Side-chain substitutions in a minibinder against a phage coil containing protein

The starting design was a 91-residue minibinder that sat with helices 2 and 4 against a mostly helical surface of its target, the coil containing protein from unclassified Caudoviricetes. All structures and binding effects described here were computed rather than measured.

Target sequence: MKQFIEWLKWSVYRIQVAKEMHIRFSGTWSFYECWSYAICFQCSYESMVQAGDKPIAVDDVEEEISCWND

Starting design: SMTKEEKEIAEAKKIIASSIKKLKELAKDPTDAGAIEPTAAKAIGQAYKYRDAGLDDLIEELIDVLEVLKENVEDKPAKHFVKRLIAQLKA

A model of the two together, with the target as the first chain:
């Protein structure tokens, strides 16, 4: 039961990440591609939640995009 | 006969194996680079769900093909995506 609730919270966050990425790249990426990409946020999401932080999708997407040129 | 759990694990193995085959094709011919994220996400979802189910050999094979993709893919978002997934699987 606890795992289902955490899965729902992750699912909402993943959709928020995908939505933000789609806003930024809608001329290039479909929402499906954004949602697929968002899977790579799962490990960092889980770490932040375990640390007692609340992940903020808009901020996390900005950080991700900033890393693409590294 | 197989239990429900055994059937689910067998299906997960098939999905991961199929995804590895597709990713190997993408590594050789990146003309459809847009398929990398959906294909890899499908494999990762199964690997995460069943990570304790004795899939070590398949997960190692998945890491190996992702390492090849990392080297062959020039698209920066796709390359970074693949780098992130490799790190997650090795954690």
């Amino acid at each position: 039961m606890k795992q289902f609730i955490e899965w729902l919270k992750w699912s909402v966050y993943r959709i928020q990440v995908a939505k933000e990425m789609h806003i930024r790249f809608s001329g290039t990426w479909s929402f499906y591609e954004c949602w697929s990409y968002a899977i790579c946020f799962q490990c960092s999401y889980e770490s932040m939640v375990q640390a007692g932080d609340k992940p903020i999708a808009v901020d996390d997407v900005e950080e991700e995009i900033s890393c693409w040129n590294d | 006969s197989m239990t429900k759990e055994e059937k689910e694990i067998a299906e997960a193995k098939k999905i991961i194996a199929s995804s590895i085959k597709k990713l190997k094709e993408l590594a050789k011919d990146p003309t459809d680079a847009g398929a990398i994220e959906p294909t890899a996400a499908k494999a990762i979802g199964q690997a995460y769900k069943y990570r304790d189910a004795g899939l070590d050999d398949l997960i190692e094979e998945l890491i190996d093909v992702l390492e090849v993709l990392k080297e062959n893919v020039e698209d920066k978002p796709a390359k970074h995506f693949v780098k992130r997934l490799i790190a997650q699987l090795k954690a």

On binder helix 2, E37 lay against target Y37, P38 against target Y32 and S36, A41 against target S36 and I39, and Y48 against target Q42. On helix 4, K76, P77 and H80 gathered around target W68, while F81, R84 and L85 surrounded target C40 and Q88 met target C43. Binder H80 and R84 also made polar contacts with target E64. Each variant was compared with the baseline, meaning the best design up to that point.

1. The substitution R84->Y was predicted to weaken affinity for the target. Arginine had rested on target C40, hydrogen-bonded to its backbone and formed a salt bridge with target E64. The variant had no reliable pose, but a neutral tyrosine cannot keep that salt bridge, which may explain the loss. R84 was retained.

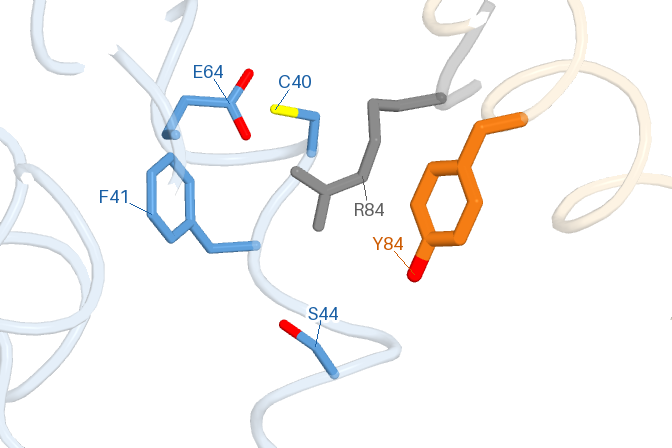
R84->Y laid onto the baseline pose, with the old side chain in gray, the new one in orange, and target C40, F41, S44 and E64 in blue. In every panel, a dashed line is a polar contact in that particular model; the description keeps to bonds found in a majority of the models.

2. In the predictions, P38->S appeared to be neutral. Proline had packed against target Y32 and S36, whereas serine only grazed them. Nearby, contact with target I39 passed from binder A41 to I44. The proline's packing therefore seemed to offer little net advantage, and the baseline did not change.

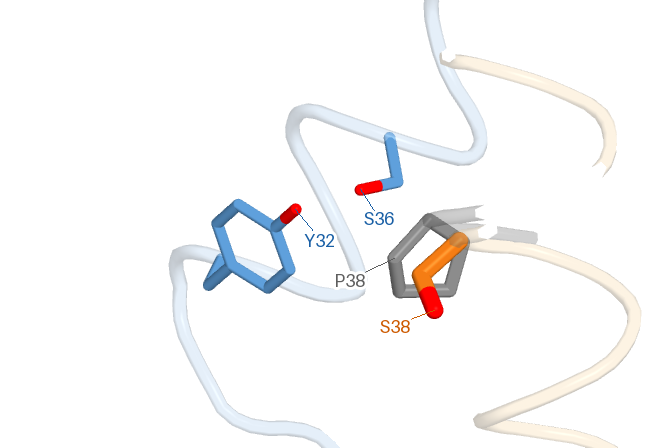
P38->S beside target Y32 and S36.

3. H80->R pushed predicted binding downward. Histidine had hydrogen-bonded to target E64 while lying against target C67 and W68. No dependable placement emerged with arginine; plausibly its long, flexible chain could not fill both roles as the compact ring had. H80 stayed.

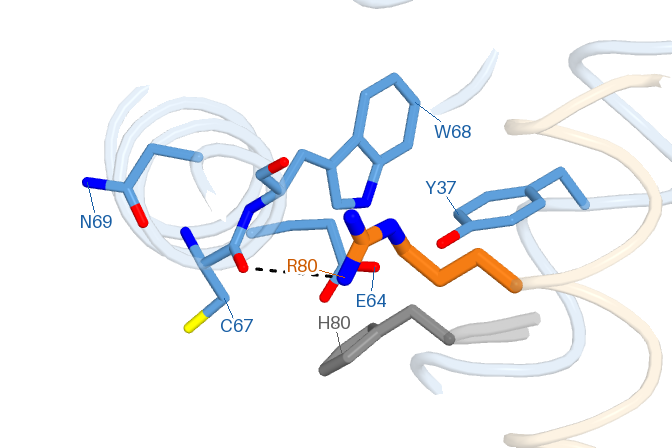
H80->R with target E64, C67 and W68 among its neighbors.

4. F81->Q was computed to be strongly affinity-reducing. Phenylalanine had covered a hydrophobic patch formed by target Y37, I39 and C40. The variant's pose was uncertain, but a smaller, polar amide would probably cover that patch poorly. The substitution was dropped.

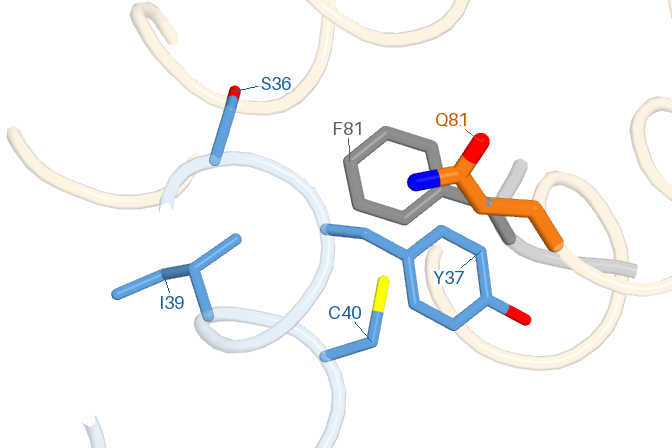
F81->Q near target S36, Y37, I39 and C40.

5. Q88->E weakened modelled affinity and was not kept. Glutamine had leaned on target C43, and the glutamate variant could not be placed with confidence. Because the two side chains have nearly the same shape, the likely cause was the added negative charge or the loss of the amide as a hydrogen-bond donor.

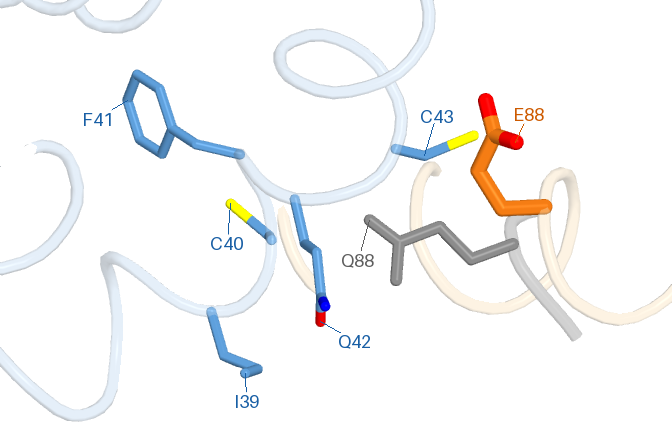
Q88->E laid onto the baseline pose, with target residues I39 through C43.

6. By the calculation, F81->W appeared to compromise binding. No trustworthy pose showed whether tryptophan preserved the contacts with target Y37, I39 and C40. The penalty was smaller than for glutamine, suggesting that aromatic character helped but that the larger ring fitted less well than phenylalanine. F81 remained.

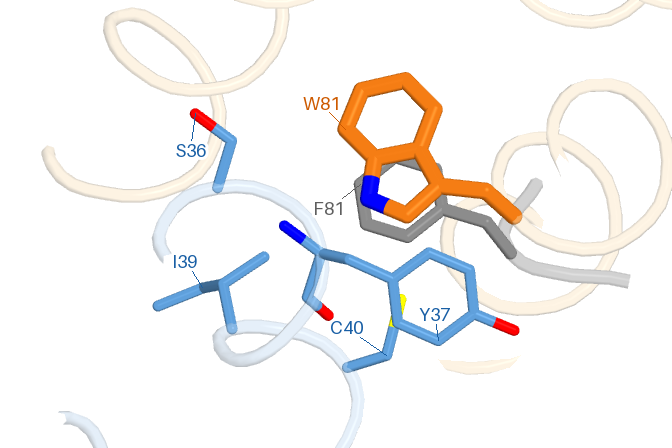
F81->W alongside target S36, Y37, I39 and C40.

7. Q88->I moved expected binding downward. Glutamine's contact with target C43 gave way to an unresolved pose. Since both an acidic and a hydrophobic replacement had fared worse, the neutral amide itself may have mattered. The starting design was still the baseline.

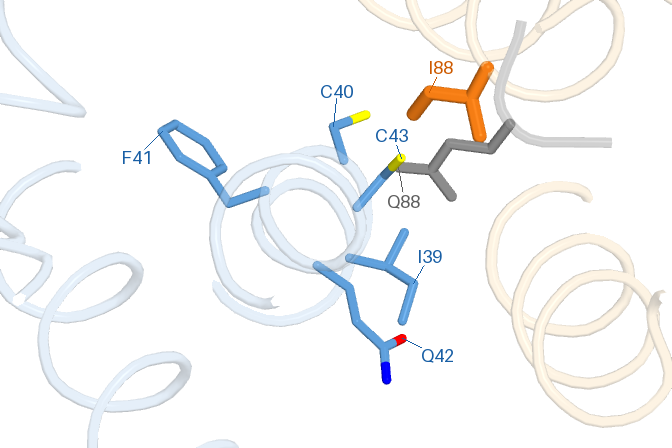
Q88->I and the target stretch from I39 to C43.

8. P38->V was predicted to be affinity-enhancing and entered the baseline. Valine kept the contact with target Y32 and exchanged target S36 for E33. Contact with target I39 again shifted from binder A41 to I44, but serine had caused the same shift without benefit. The gain more likely came from the way the branched, nonpolar side chain fitted against target Y32 and E33.

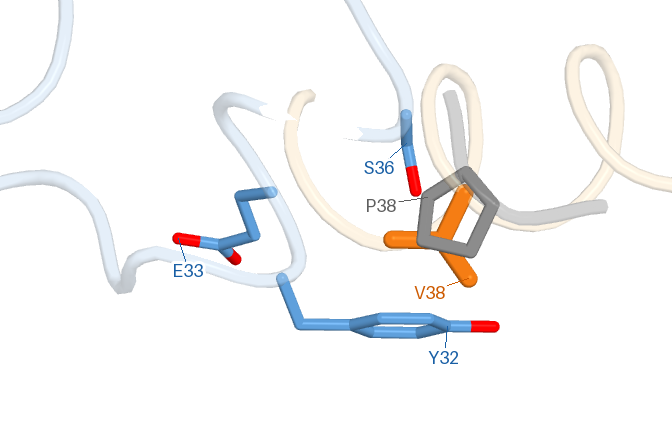
P38->V next to target Y32, E33 and S36.

9. K76->R left predicted affinity about as it was. In the baseline, lysine lay against target W68, whereas arginine only brushed target W68, N69 and D70. Either that packing contributed little, or keeping a long, positive side chain was sufficient. K76 was retained.

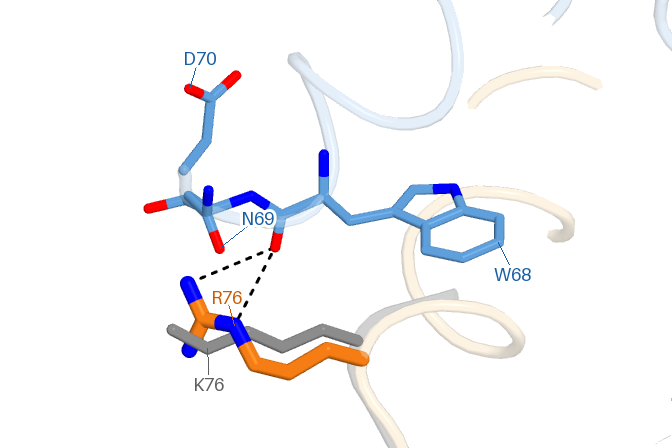
K76->R with target W68, N69 and D70.

10. As modelled, L85->W appeared to compromise binding severely. Leucine had sat against target C40, and no credible pose was obtained with tryptophan. The bulky indole probably needed more room than this part of the interface offered, so leucine stayed.

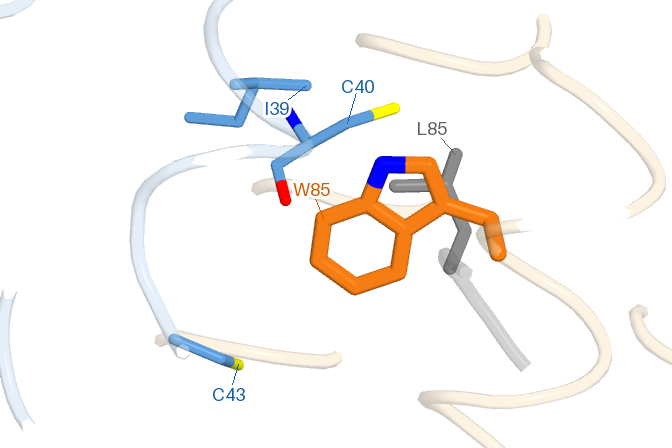
L85->W near target I39, C40 and C43.

11. E37->L pushed computed binding upward and was carried forward. Glutamate had packed only against target Y37, while leucine reached target W29 as well. Elsewhere, contact with target I39 returned from binder I44 to A41, and binder P77 lost a backbone hydrogen bond to target Y37. Better coverage of the two aromatic rings could account for the gain, as could removing a negative charge near target E33.

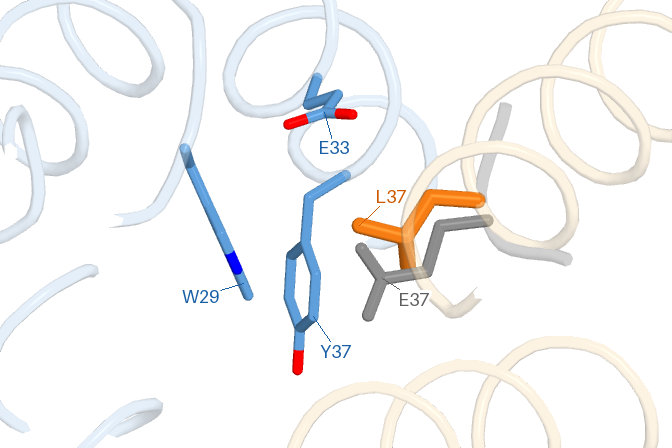
E37->L among target W29, E33 and Y37.

12. P77->Y was modelled as strongly affinity-reducing. Proline had nestled against target W29 and W68, and the tyrosine variant had no well-defined pose. A small, rigid ring often fits well against tryptophan, and the much larger tyrosine may have crowded the site or altered the local backbone. P77 was kept.

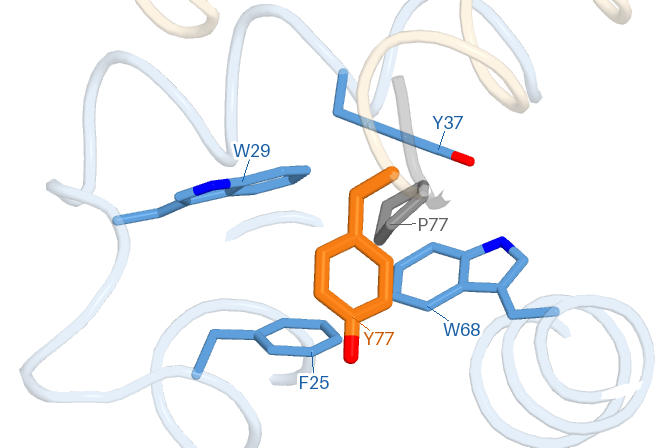
P77->Y with target F25, W29, Y37 and W68.

13. I44->F improved predicted affinity and joined the baseline. Isoleucine had scarcely reached target I39, whereas phenylalanine packed against it. The longer aromatic side chain apparently closed a gap beside this hydrophobic residue, making added bulk useful here.

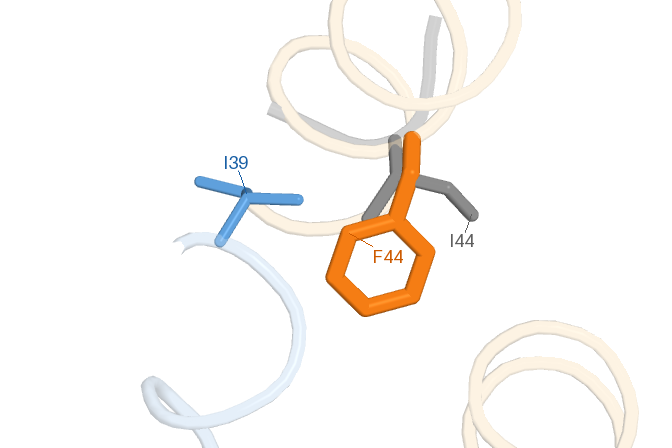
I44->F beside target I39.

14. In the predictions, V38->P, a return to the starting residue, appeared to compromise binding. Valine in this baseline contacted target Y32, and proline contacted target Y32 and S36. Binder L37 also gained contact with target E33, and binder H80 gained a hydrogen bond to target Y37. These added contacts did not explain the decline, although the result agreed with the earlier preference for valine. V38 stayed.

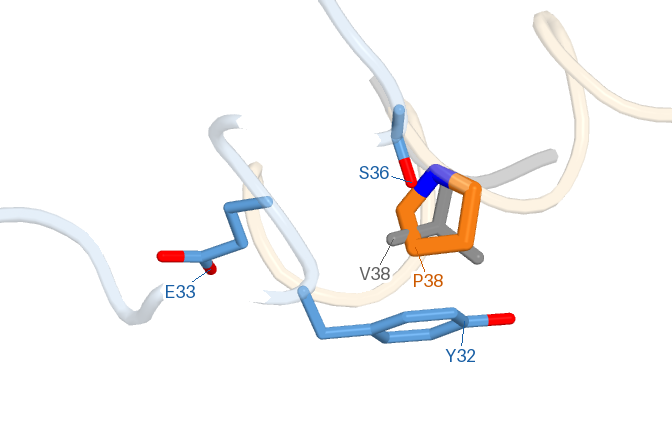
V38->P near target Y32, E33 and S36.

15. R84->K moved predicted binding essentially nowhere. Lysine lost the hydrogen bond to the backbone of target C40, but it packed against target C40 and E64 and preserved the salt bridge. Taken with the tyrosine result, this suggested that positive charge mattered more than the backbone hydrogen bond. The baseline kept R84.

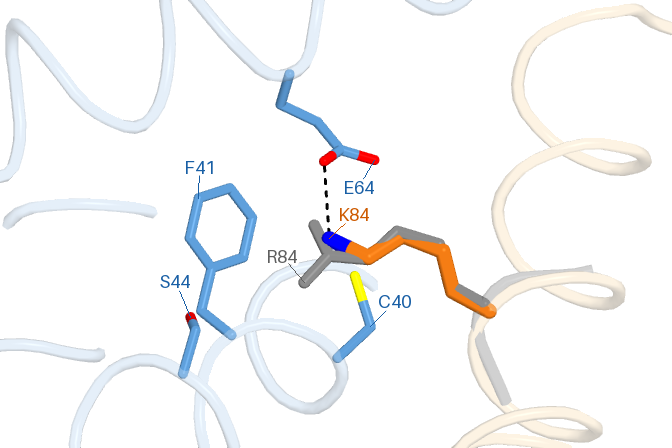
R84->K with target C40, F41, S44 and E64.

16. A41->Y was computed to be sharply affinity-reducing and was discarded. Alanine had fitted against target S36 and I39, and the variant could not be positioned reliably. Where a methyl group already touched the target, a tyrosine ring probably held the two surfaces apart.

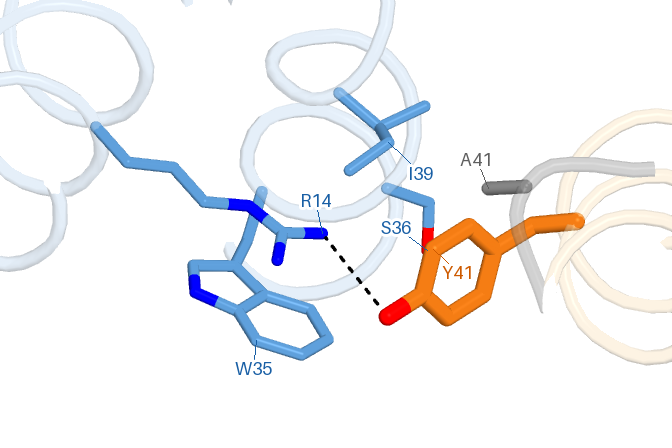
A41->Y alongside target R14, W35, S36 and I39.

17. F81->R greatly weakened expected affinity. Phenylalanine's packing on target Y37, I39 and C40 was replaced by no convincing pose. As with glutamine, the likely problem was a polar group, here a charged one, on a hydrophobic patch. F81 again remained.

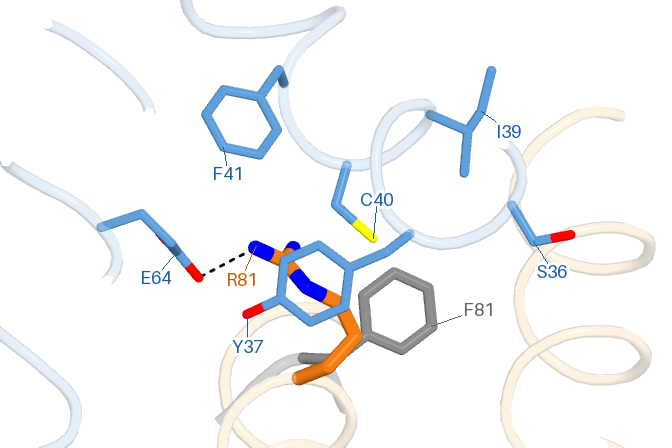
F81->R with surrounding target residues including Y37, I39, C40 and E64.

18. By the calculation, L37->R appeared to boost binding, and it was adopted. Arginine kept leucine's contacts with target W29 and Y37 and added a salt bridge to target E33. The progression from glutamate through leucine to arginine suggested that this site rewarded both packing on the aromatic rings and a charge complementary to target E33.

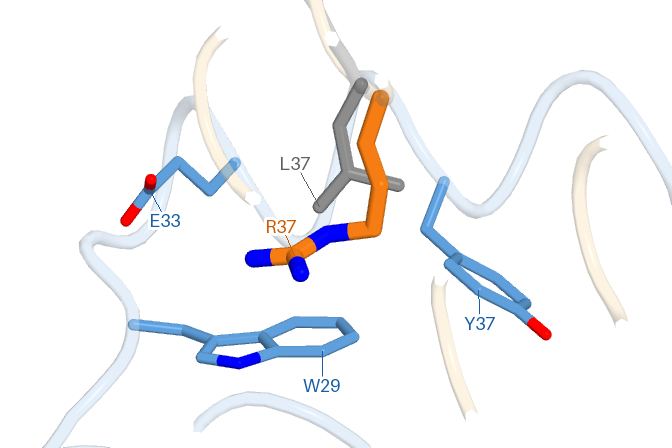
L37->R among target W29, E33 and Y37.

The best design overall carried E37->R + P38->V + I44->F, all on helix 2. It was predicted to bind far better than the starting design, and its interface was modelled with confidence.

Final design: SMTKEEKEIAEAKKIIASSIKKLKELAKDPTDAGAIRVTAAKAFGQAYKYRDAGLDDLIEELIDVLEVLKENVEDKPAKHFVKRLIAQLKA

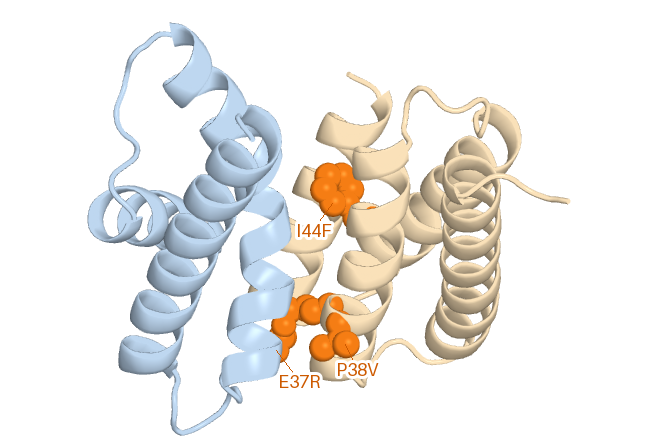
The whole final complex, with the target in pale blue, the binder in pale orange and the side chains that differ from the start as orange spheres.

For this target, the predictions favored keeping the close fit of binder helix 4: a compact proline at 77 against target W29 and W68, phenylalanine at 81 on target Y37, I39 and C40, and leucine at 85 on target C40. Around that core they favored histidine at 80 and either arginine or lysine at 84, both positions engaging target E64. Glutamine was preferred at 88, where in the final design it also hydrogen-bonded to the backbone of target C40. Position 76 accepted lysine or arginine.

On binder helix 2, the predictions favored a long, positive side chain at 37 spanning target W29, Y37 and E33, a small, branched hydrophobic residue at 38 beside target Y32, alanine at 41, and an aromatic ring at 44 reaching target I39. Binder Y48 contacted target Q42, C43 and E46 but was never varied. The largest predicted penalties, and so the changes most worth avoiding, came from bulky aromatics at 41, 77 or 85 and from polar or charged residues at 81. Tryptophan at 81, arginine at 80, tyrosine at 84, and glutamate or isoleucine at 88 were also disfavored.